# Editing an antibody Fv against an IS3/IS911 family transposase

The target is a bacterial IS3/IS911 family transposase, or possibly one domain of it.

Target sequence: MPRSYDKNFKAMIVNLIVNEKHSTIATANQFDIPLKTLEKWITAYNKDHNVFDEDYLSKEQQIIELKKRNSKLEKDNEILKKTITLLAKKE

Starting Fv, numbered sequentially along each chain: VH: QVQLQQSGAELVKPGASVKLSCKASGYTVTSSYMHWVKQRPGQGLEWIGEIDTSDGITNYNQIFEGKATLTVDKSSTTAYLQLSSLTSEDSAVYYCAREYDYSGYLAYWGQGTSVTVSS VL: DIVMTQSPSSLTVTAGEKVTMTCKSSQSLLSKYDNINYLTWYQQIPGQPPKLLIYWASNRYSGVPDRFTGSGSGTDFTLTISSVQAEDLAVYYCQNSDGDTDTFGVGTKLELK

Co-folded model of the target and the binder:
Amino acid sequence: MPRSYDKNFKAMIVNLIVNEKHSTIATANQFDIPLKTLEKWITAYNKDHNVFDEDYLSKEQQIIELKKRNSKLEKDNEILKKTITLLAKKE
Amino acid sequence: QVQLQQSGAELVKPGASVKLSCKASGYTVTSSYMHWVKQRPGQGLEWIGEIDTSDGITNYNQIFEGKATLTVDKSSTTAYLQLSSLTSEDSAVYYCAREYDYSGYLAYWGQGTSVTVSS
Amino acid sequence: DIVMTQSPSSLTVTAGEKVTMTCKSSQSLLSKYDNINYLTWYQQIPGQPPKLLIYWASNRYSGVPDRFTGSGSGTDFTLTISSVQAEDLAVYYCQNSDGDTDTFGVGTKLELK
Repeated sequence: MPRSYDKNFKAMIVNLIVNEKHSTIATANQFDIPLKTLEKWITAYNKDHNVFDEDYLSKEQQIIELKKRNSKLEKDNEILKKTITLLAKKE
Repeated sequence: QVQLQQSGAELVKPGASVKLSCKASGYTVTSSYMHWVKQRPGQGLEWIGEIDTSDGITNYNQIFEGKATLTVDKSSTTAYLQLSSLTSEDSAVYYCAREYDYSGYLAYWGQGTSVTVSS
Repeated sequence: DIVMTQSPSSLTVTAGEKVTMTCKSSQSLLSKYDNINYLTWYQQIPGQPPKLLIYWASNRYSGVPDRFTGSGSGTDFTLTISSVQAEDLAVYYCQNSDGDTDTFGVGTKLELK
């Protein structure tokens, strides 16, 4: 199975090391995480302790997500307009 | 067997911004770190930063903070490098490179995108 | 940050010669957890993107000829080409892939006499 890590898992692992003072090496071994990868998570956390929060995104990444949401809303609005037109025609 | 296809050459004016793309394709494109590397003419390789394609979390080389911004769009398997406030020092070839399965080594490289900043 | 120092800056050789180039890091790249040296070698042929040659100090990537050998540990690493071919004329870069920020050496240029 390809490796994939979510923010909640990363947050739990980093908390074990940074706040609960467990060994980085022992933690990487116990959870089968490449040591290089775990060190990248710690680097990101040390720069911004909110980095693994569910709603954290860089401003630029937020723009990408907002554009996707806006496109969906535009589609929904167009569907609603067509539905209103159909209902008006029945009258 | 991941293939990385980068966007075409850019000719831009000083002070502008440019956004380069790197589309991943091939068998089973999975999450990993995507890296970006700068190479000025006749010069060596300079690491810009990395982004986890799973969640968009980044690490930057400090000298590129404020200059470079990395983003991902998972739905299109595309990573982006944005360069701001362009100067002649930003004229270079920019490569994307992807780790083999979070390995830390860069197994897959794009063909490079040339950026030329001229008045 | 880890500083990567490559030497020599260039080599001029005759085809068929054995060549050796070095890469030194300012901090150990050996992980005691897995005994892996997180040092990578790349080859860049002029006009082409870099390509992966050796990963984790001594492992040849798929398709890399047997004449390329990576060795060393800790802070001192060596790339050896046992019998240089014309297609090996390139710049060779080492990179740390351990720690917070990846860094490249400045490269060693291999030229043919």

Every structure and outcome described here comes from computation, and none has been measured.

## Heavy S31->H

Q: What does heavy S31->H, in CDR-H1, do to the starting design?

A: The edit is predicted to be damaging, so the starting design remains the current lead. Serine grazes target R3 and S4, while the bulkier histidine grazes only R3. Elsewhere, heavy D101 gains a salt bridge with target R3 and the light D98 backbone gains a hydrogen bond to target K36, but heavy N59 loses its hydrogen bond to the target K40 backbone. That loss may outweigh the gains.

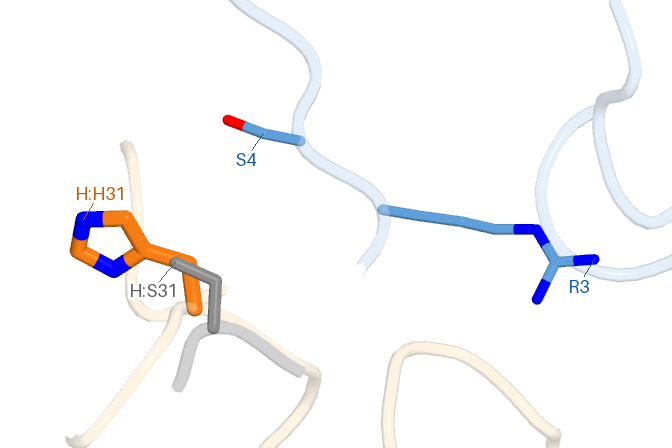
Heavy S31->H is shown beside target R3 and S4, with the old side chain gray, the new one orange and the target residues blue. In every panel, a dashed line is a polar contact in that particular model; the text goes by what most predictions agree on, which may be fewer bonds.

## Heavy N59->M and light Y38->R

Q: How does a mutant combining heavy N59->M in CDR-H2 with light Y38->R in CDR-L1 fare?

A: This pair is predicted to be severely damaging and is dropped. In the current lead, heavy N59 hydrogen-bonds to the target K40 backbone and light Y38 rests against target K36. The mutant cannot be placed reliably on the target. Methionine lacks asparagine's hydrogen-bonding amide, and arginine would bring positive charge next to a lysine, so either edit could be responsible.

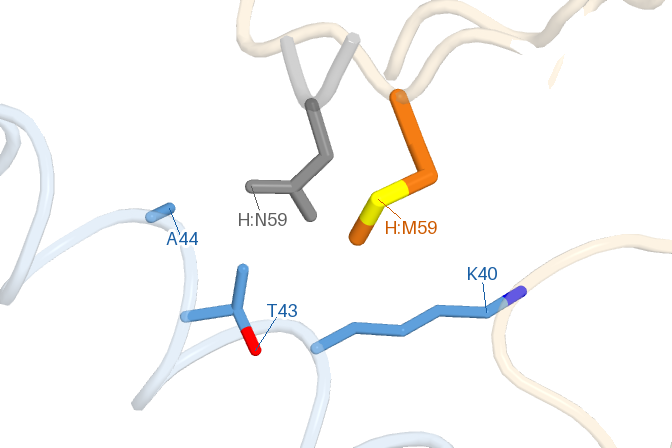
Heavy N59->M is shown with target K40, T43 and A44.

## Light D98->K

Q: What follows from reversing a charge in CDR-L3 with light D98->K?

A: The reversal is predicted to be highly damaging, and the current lead stands. The aspartate lies near target E39, a like charge, so lysine might look like a natural partner, yet the mutant yields no dependable model of the complex. Target K36 is also nearby, and the aspartate may suit that lysine more than it conflicts with the glutamate.

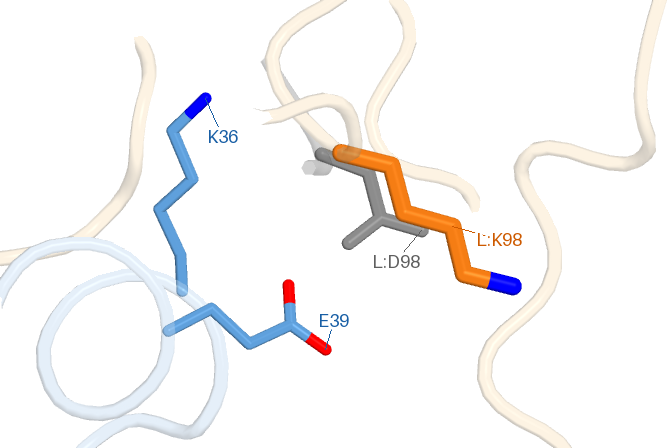
Light D98->K is shown near target K36 and E39, with the mutant overlaid on the earlier design's pose.

## Heavy S54->N

Q: What is the effect of heavy S54->N in CDR-H2?

A: It is predicted to be advantageous, and this mutant becomes the current lead. Serine only brushes target Y5 and K10, whereas asparagine hydrogen-bonds to the Y5 backbone. Heavy Y102 also gains packing against target T37. The longer amide side chain probably helps by spanning a gap that serine's hydroxyl cannot.

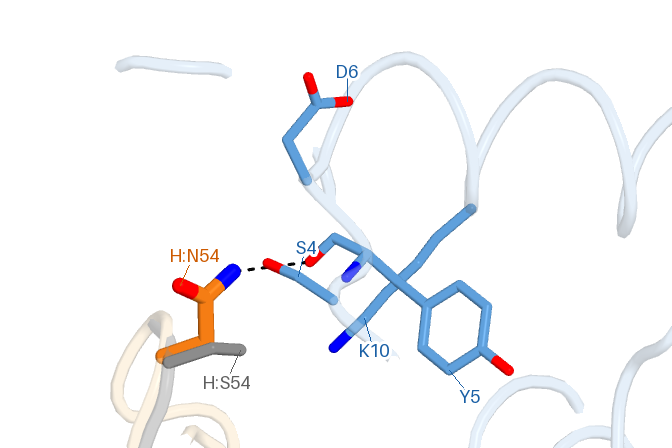
Heavy S54->N is shown with target S4, Y5, D6 and K10.

## Heavy N59->R

Q: How does heavy N59->R, alone in CDR-H2, compare with the current lead?

A: Arginine here is predicted to be severely damaging and is not kept. Asparagine hydrogen-bonds to the target K40 backbone and lies against target T43. Arginine gives up those contacts and puts its positive charge close to K40, a likely source of the harm. Heavy Y102 also loses its packing on target T37. A new hydrogen bond from the heavy D101 backbone to target R3, and the separation of light D98 from target E39, do not compensate.

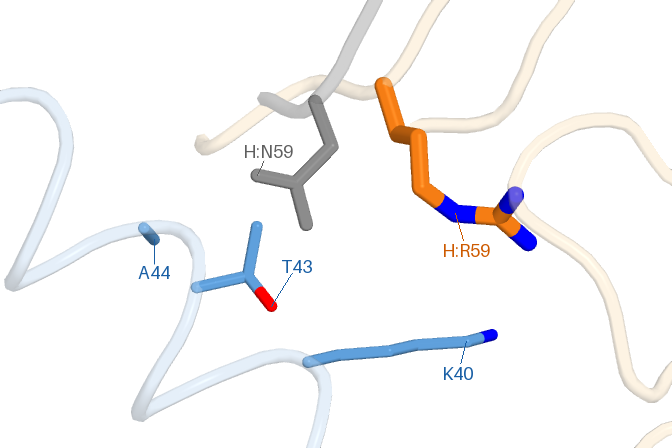
Heavy N59->R appears alongside target K40, T43 and A44.

## Heavy N54->D

Q: What happens when heavy N54->D turns the new CDR-H2 amide into an acid?

A: The edit is predicted to be highly damaging, so asparagine stays. The current lead has a hydrogen bond from this side chain to the target Y5 backbone, while the mutant has no trustworthy placement. Aspartate is about the same size but cannot donate a hydrogen bond, and its charge may be unwelcome near target D6 and heavy D52 and D55.

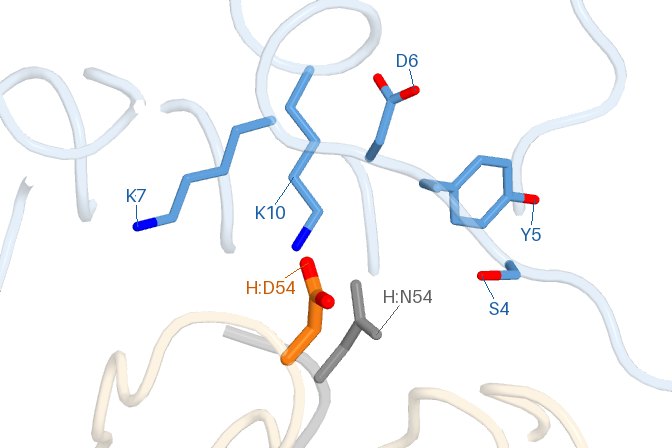
Heavy N54->D is shown among target S4, Y5, D6, K7 and K10.

## Heavy H35->W and light S97->L

Q: What comes of pairing heavy H35->W in CDR-H1 with light S97->L in CDR-L3?

A: Together they are predicted to be advantageous, and both enter the current lead. Tryptophan, like the histidine before it, makes only marginal contact with target K40. Leucine packs against target K36, which serine scarcely reached. Lysine's long hydrocarbon stem offers a surface for such packing, which could explain the gain, but neither edit is tested alone and neither can take the credit.

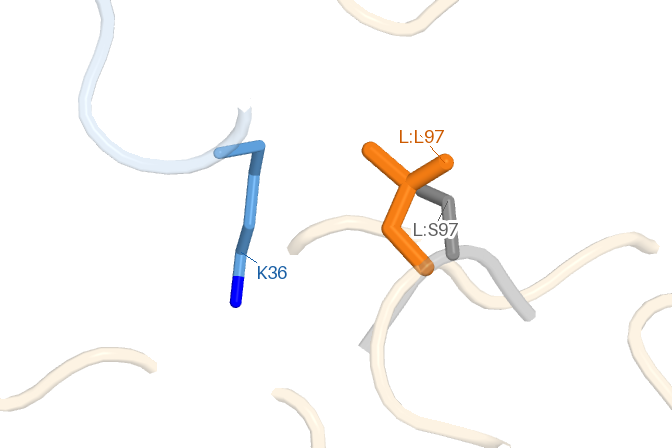
Light S97->L is shown next to target K36.

## Light D34->M

Q: How does the design respond to light D34->M in CDR-L1?

A: Methionine is predicted to be tolerated, with essentially no change, and the current lead keeps aspartate. The aspartate skims target I25 and L35, while methionine settles against target N29 and L35. The added packing brings no net benefit, perhaps because losing the charge offsets it.

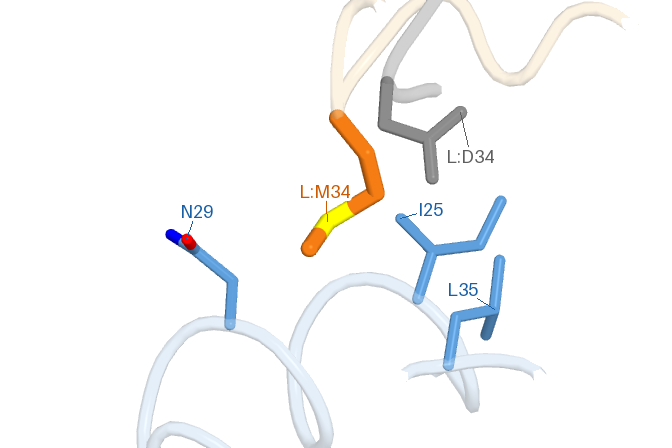
Light D34->M is shown with target I25, N29 and L35.

## Heavy I57->T

Q: What does the smaller, polar side chain of heavy I57->T do in CDR-H2?

A: The mutant comes out about level, so the edit is predicted to be tolerated but is not carried forward. Isoleucine packs against target K7, V51 and F52. Threonine keeps K7 and F52, lets go of V51 and hydrogen-bonds to target K10.

Elsewhere, heavy Y33 and N54 gain hydrogen bonds to target W41 and S4 respectively, and heavy D55 meets target D6. Heavy N59 loses a hydrogen bond that the current lead makes to the target A44 backbone. These exchanges appear to cancel out.

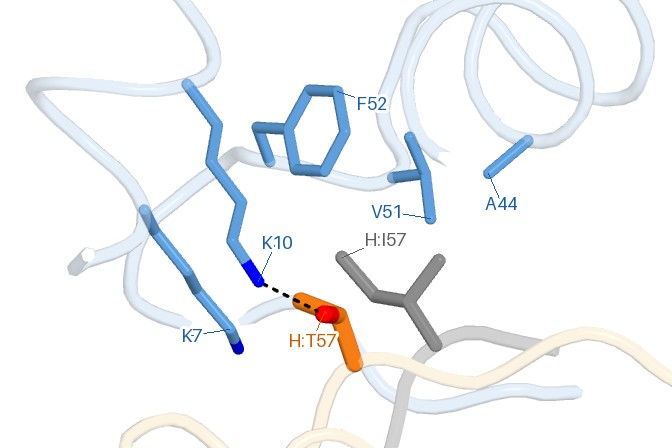
Heavy I57->T is shown among target K7, K10, A44, V51 and F52.

## Heavy Y33->N and heavy Y102->V

Q: What is the result of heavy Y33->N in CDR-H1 together with heavy Y102->V in CDR-H3?

A: The combination is predicted to be severely damaging, and neither edit is kept. Heavy Y33 lies against target K40, whereas asparagine finds no stable contact. Heavy Y102 packs against target R3, Y5 and T37 and hydrogen-bonds to T37 through its own backbone, but valine retains only Y5.

The Fv also shifts on the target. Heavy T30 leaves target P2, heavy N54 and N59 lose their respective hydrogen bonds to the target Y5 and A44 backbones, and heavy D73 approaches the like charge of target E65. One or both aromatic rings probably help hold the Fv in position.

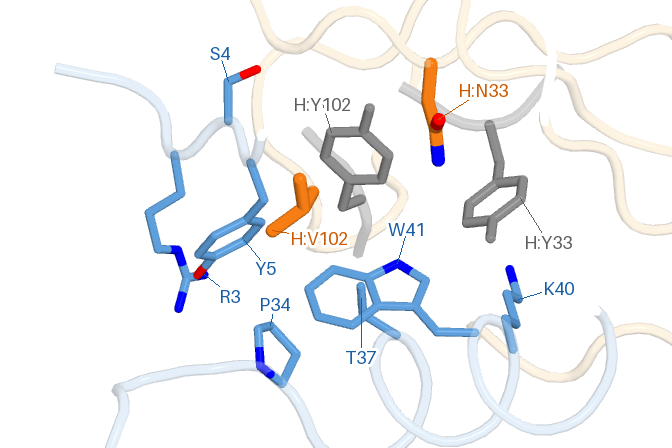
Heavy Y33->N and Y102->V are shown with target R3, S4, Y5, P34, T37, K40 and W41.

## Heavy I51->L and heavy I57->V

Q: Where do heavy I51->L and heavy I57->V, both in CDR-H2, leave the design?

A: The pair is predicted to be tolerated, making no appreciable difference, and the current lead is unchanged. Heavy I51 has a glancing contact with target Q61, and leucine has no consistent contact. Valine at heavy 57 keeps target V51 and F52 but gives up K7, while heavy N54 gains a hydrogen bond to target S4. As with threonine, modest trimming at heavy 57 seems affordable.

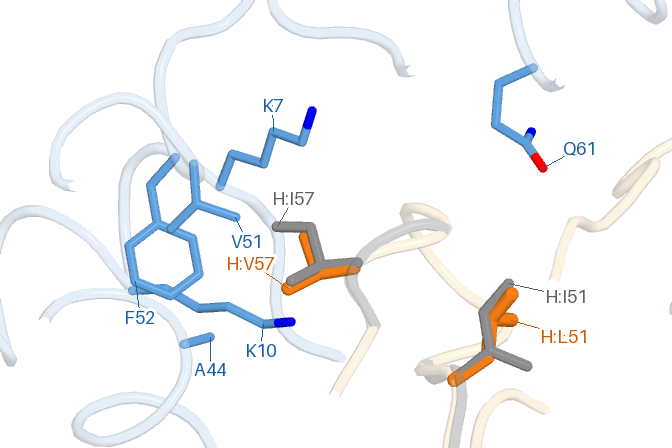
Heavy I51->L and I57->V are shown with target K7, K10, A44, V51, F52 and Q61.

## Heavy Y102->H

Q: How does exchanging one ring for another with heavy Y102->H play out in CDR-H3?

A: Histidine is predicted to be damaging, so tyrosine stays. Both rings pack against target R3, Y5 and T37. Histidine hydrogen-bonds to T37 and the R3 backbone, but the bond from the residue's own backbone to T37 is gone. Heavy Y33 and the heavy D101 backbone gain hydrogen bonds to target W41 and R3 respectively, while heavy T30 loses target P2 and heavy N59 loses the target A44 backbone. These mixed changes do not clearly explain the result.

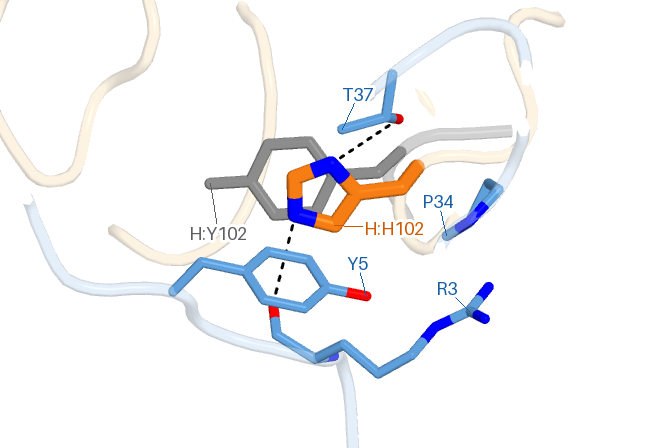
Heavy Y102->H appears with target R3, Y5, P34 and T37.

## Heavy T58->D and heavy N59->Y

Q: What do the adjacent CDR-H2 edits heavy T58->D and heavy N59->Y do?

A: They are predicted to be highly damaging together and are discarded. In the current lead, heavy T58 hardly reaches target A44, while heavy N59 hydrogen-bonds to the target K40 and A44 backbones and rests on T43. No reliable complex emerges for the mutant. Tyrosine may be too bulky for the asparagine's place along the helix, although the new aspartate could also contribute.

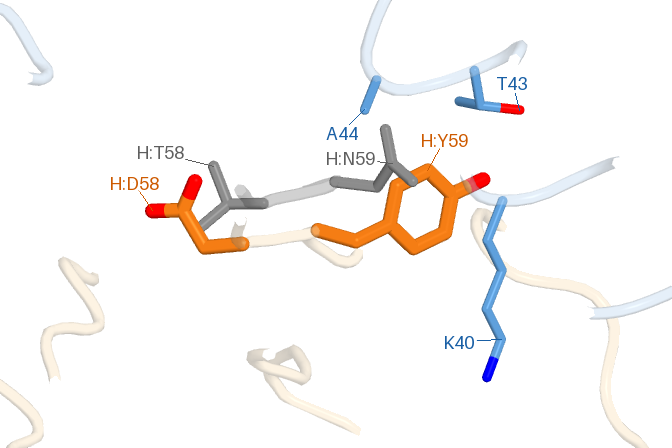
Heavy T58->D and N59->Y are shown beside target K40, T43 and A44.

## Light D34->E

Q: What does lengthening a CDR-L1 acid with light D34->E do?

A: Glutamate is predicted to be advantageous and joins the current lead. Where aspartate only skims target I25 and L35, glutamate packs against L35. Methionine also reaches L35 without any benefit, so packing alone is an unlikely explanation. Extra reach combined with the retained negative charge may be what matters.

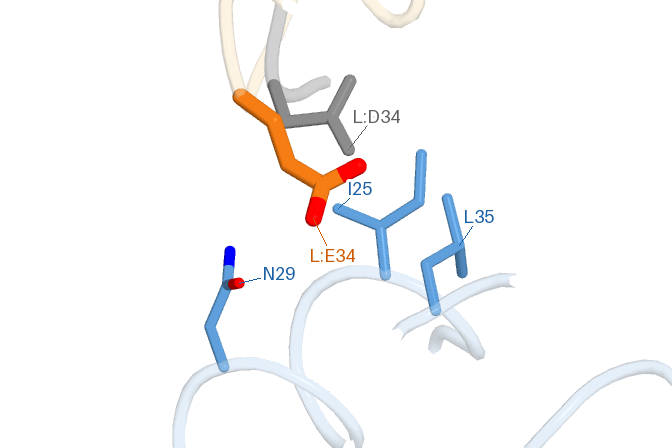
Light D34->E is shown near target I25, N29 and L35.

## Light L97->E

Q: How does light L97->E, which adds a charge to CDR-L3, fare?

A: With the outcome about the same, the edit is predicted to be tolerated, and leucine is retained. Both side chains pack against target K36, and glutamate forms no salt bridge with it. Reaching the lysine therefore seems to matter more here than being hydrophobic or acidic.

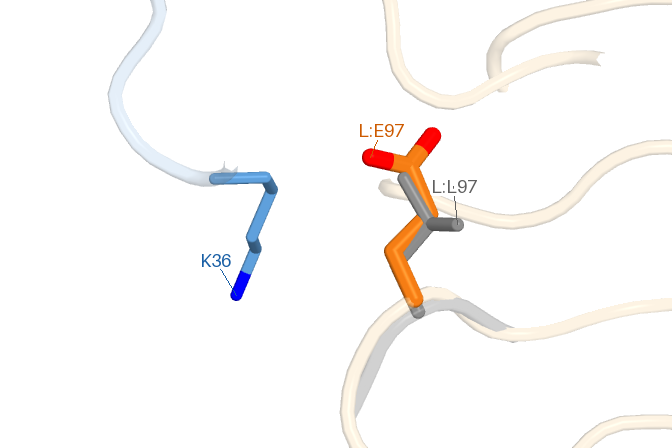
Light L97->E is shown beside target K36.

## The final design: heavy H35->W and S54->N, light D34->E and S97->L

The best design overall carries these four edits, which together are predicted to be strongly advantageous relative to the start. Its interface is modelled with confidence.

Final sequence: VH: QVQLQQSGAELVKPGASVKLSCKASGYTVTSSYMWWVKQRPGQGLEWIGEIDTNDGITNYNQIFEGKATLTVDKSSTTAYLQLSSLTSEDSAVYYCAREYDYSGYLAYWGQGTSVTVSS VL: DIVMTQSPSSLTVTAGEKVTMTCKSSQSLLSKYENINYLTWYQQIPGQPPKLLIYWASNRYSGVPDRFTGSGSGTDFTLTISSVQAEDLAVYYCQNLDGDTDTFGVGTKLELK

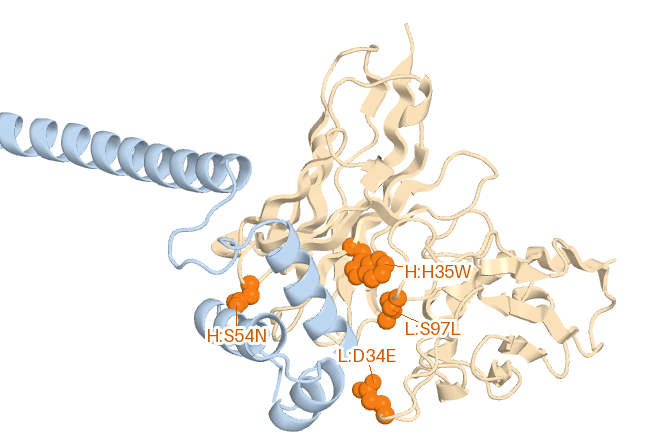
The whole final complex is shown with the target pale blue, the binder pale orange and the side chains that differ from the start as orange spheres.

## What this target wants from a binder

The predictions favor acidic side chains facing the target's basic ones. Heavy E50 and E99 pair with target K40, heavy D52 and D55 with target K10, heavy D101 with target R3, and light D98 with target K36. In the framework, heavy E65 and D73 pair with target K47 and K68, while heavy T69 and T71 lie along the helix bearing target E60, Q61 and I64. Of these binder positions, only light D98 is tested by an edit.

They also favor asparagine at heavy 54 and 59 for hydrogen bonds to the target backbone, and tyrosine at heavy 102 against target R3, Y5 and T37. Heavy Y33 and light Y38 pack against target lysines and look worth keeping, though each is replaced only alongside another edit. Light 34 does best with glutamate. Light 97 accepts leucine or glutamate against target K36, both tried with heavy W35 present, and heavy 57 accepts isoleucine, valine or threonine against target F52.

The predictions argue against positive charge at heavy 59 or light 98, aspartate at heavy 54, histidine at heavy 31 and a smaller side chain at heavy 102. Every mutant that replaces heavy N59 is predicted to be severely damaging, so that asparagine is best left in place.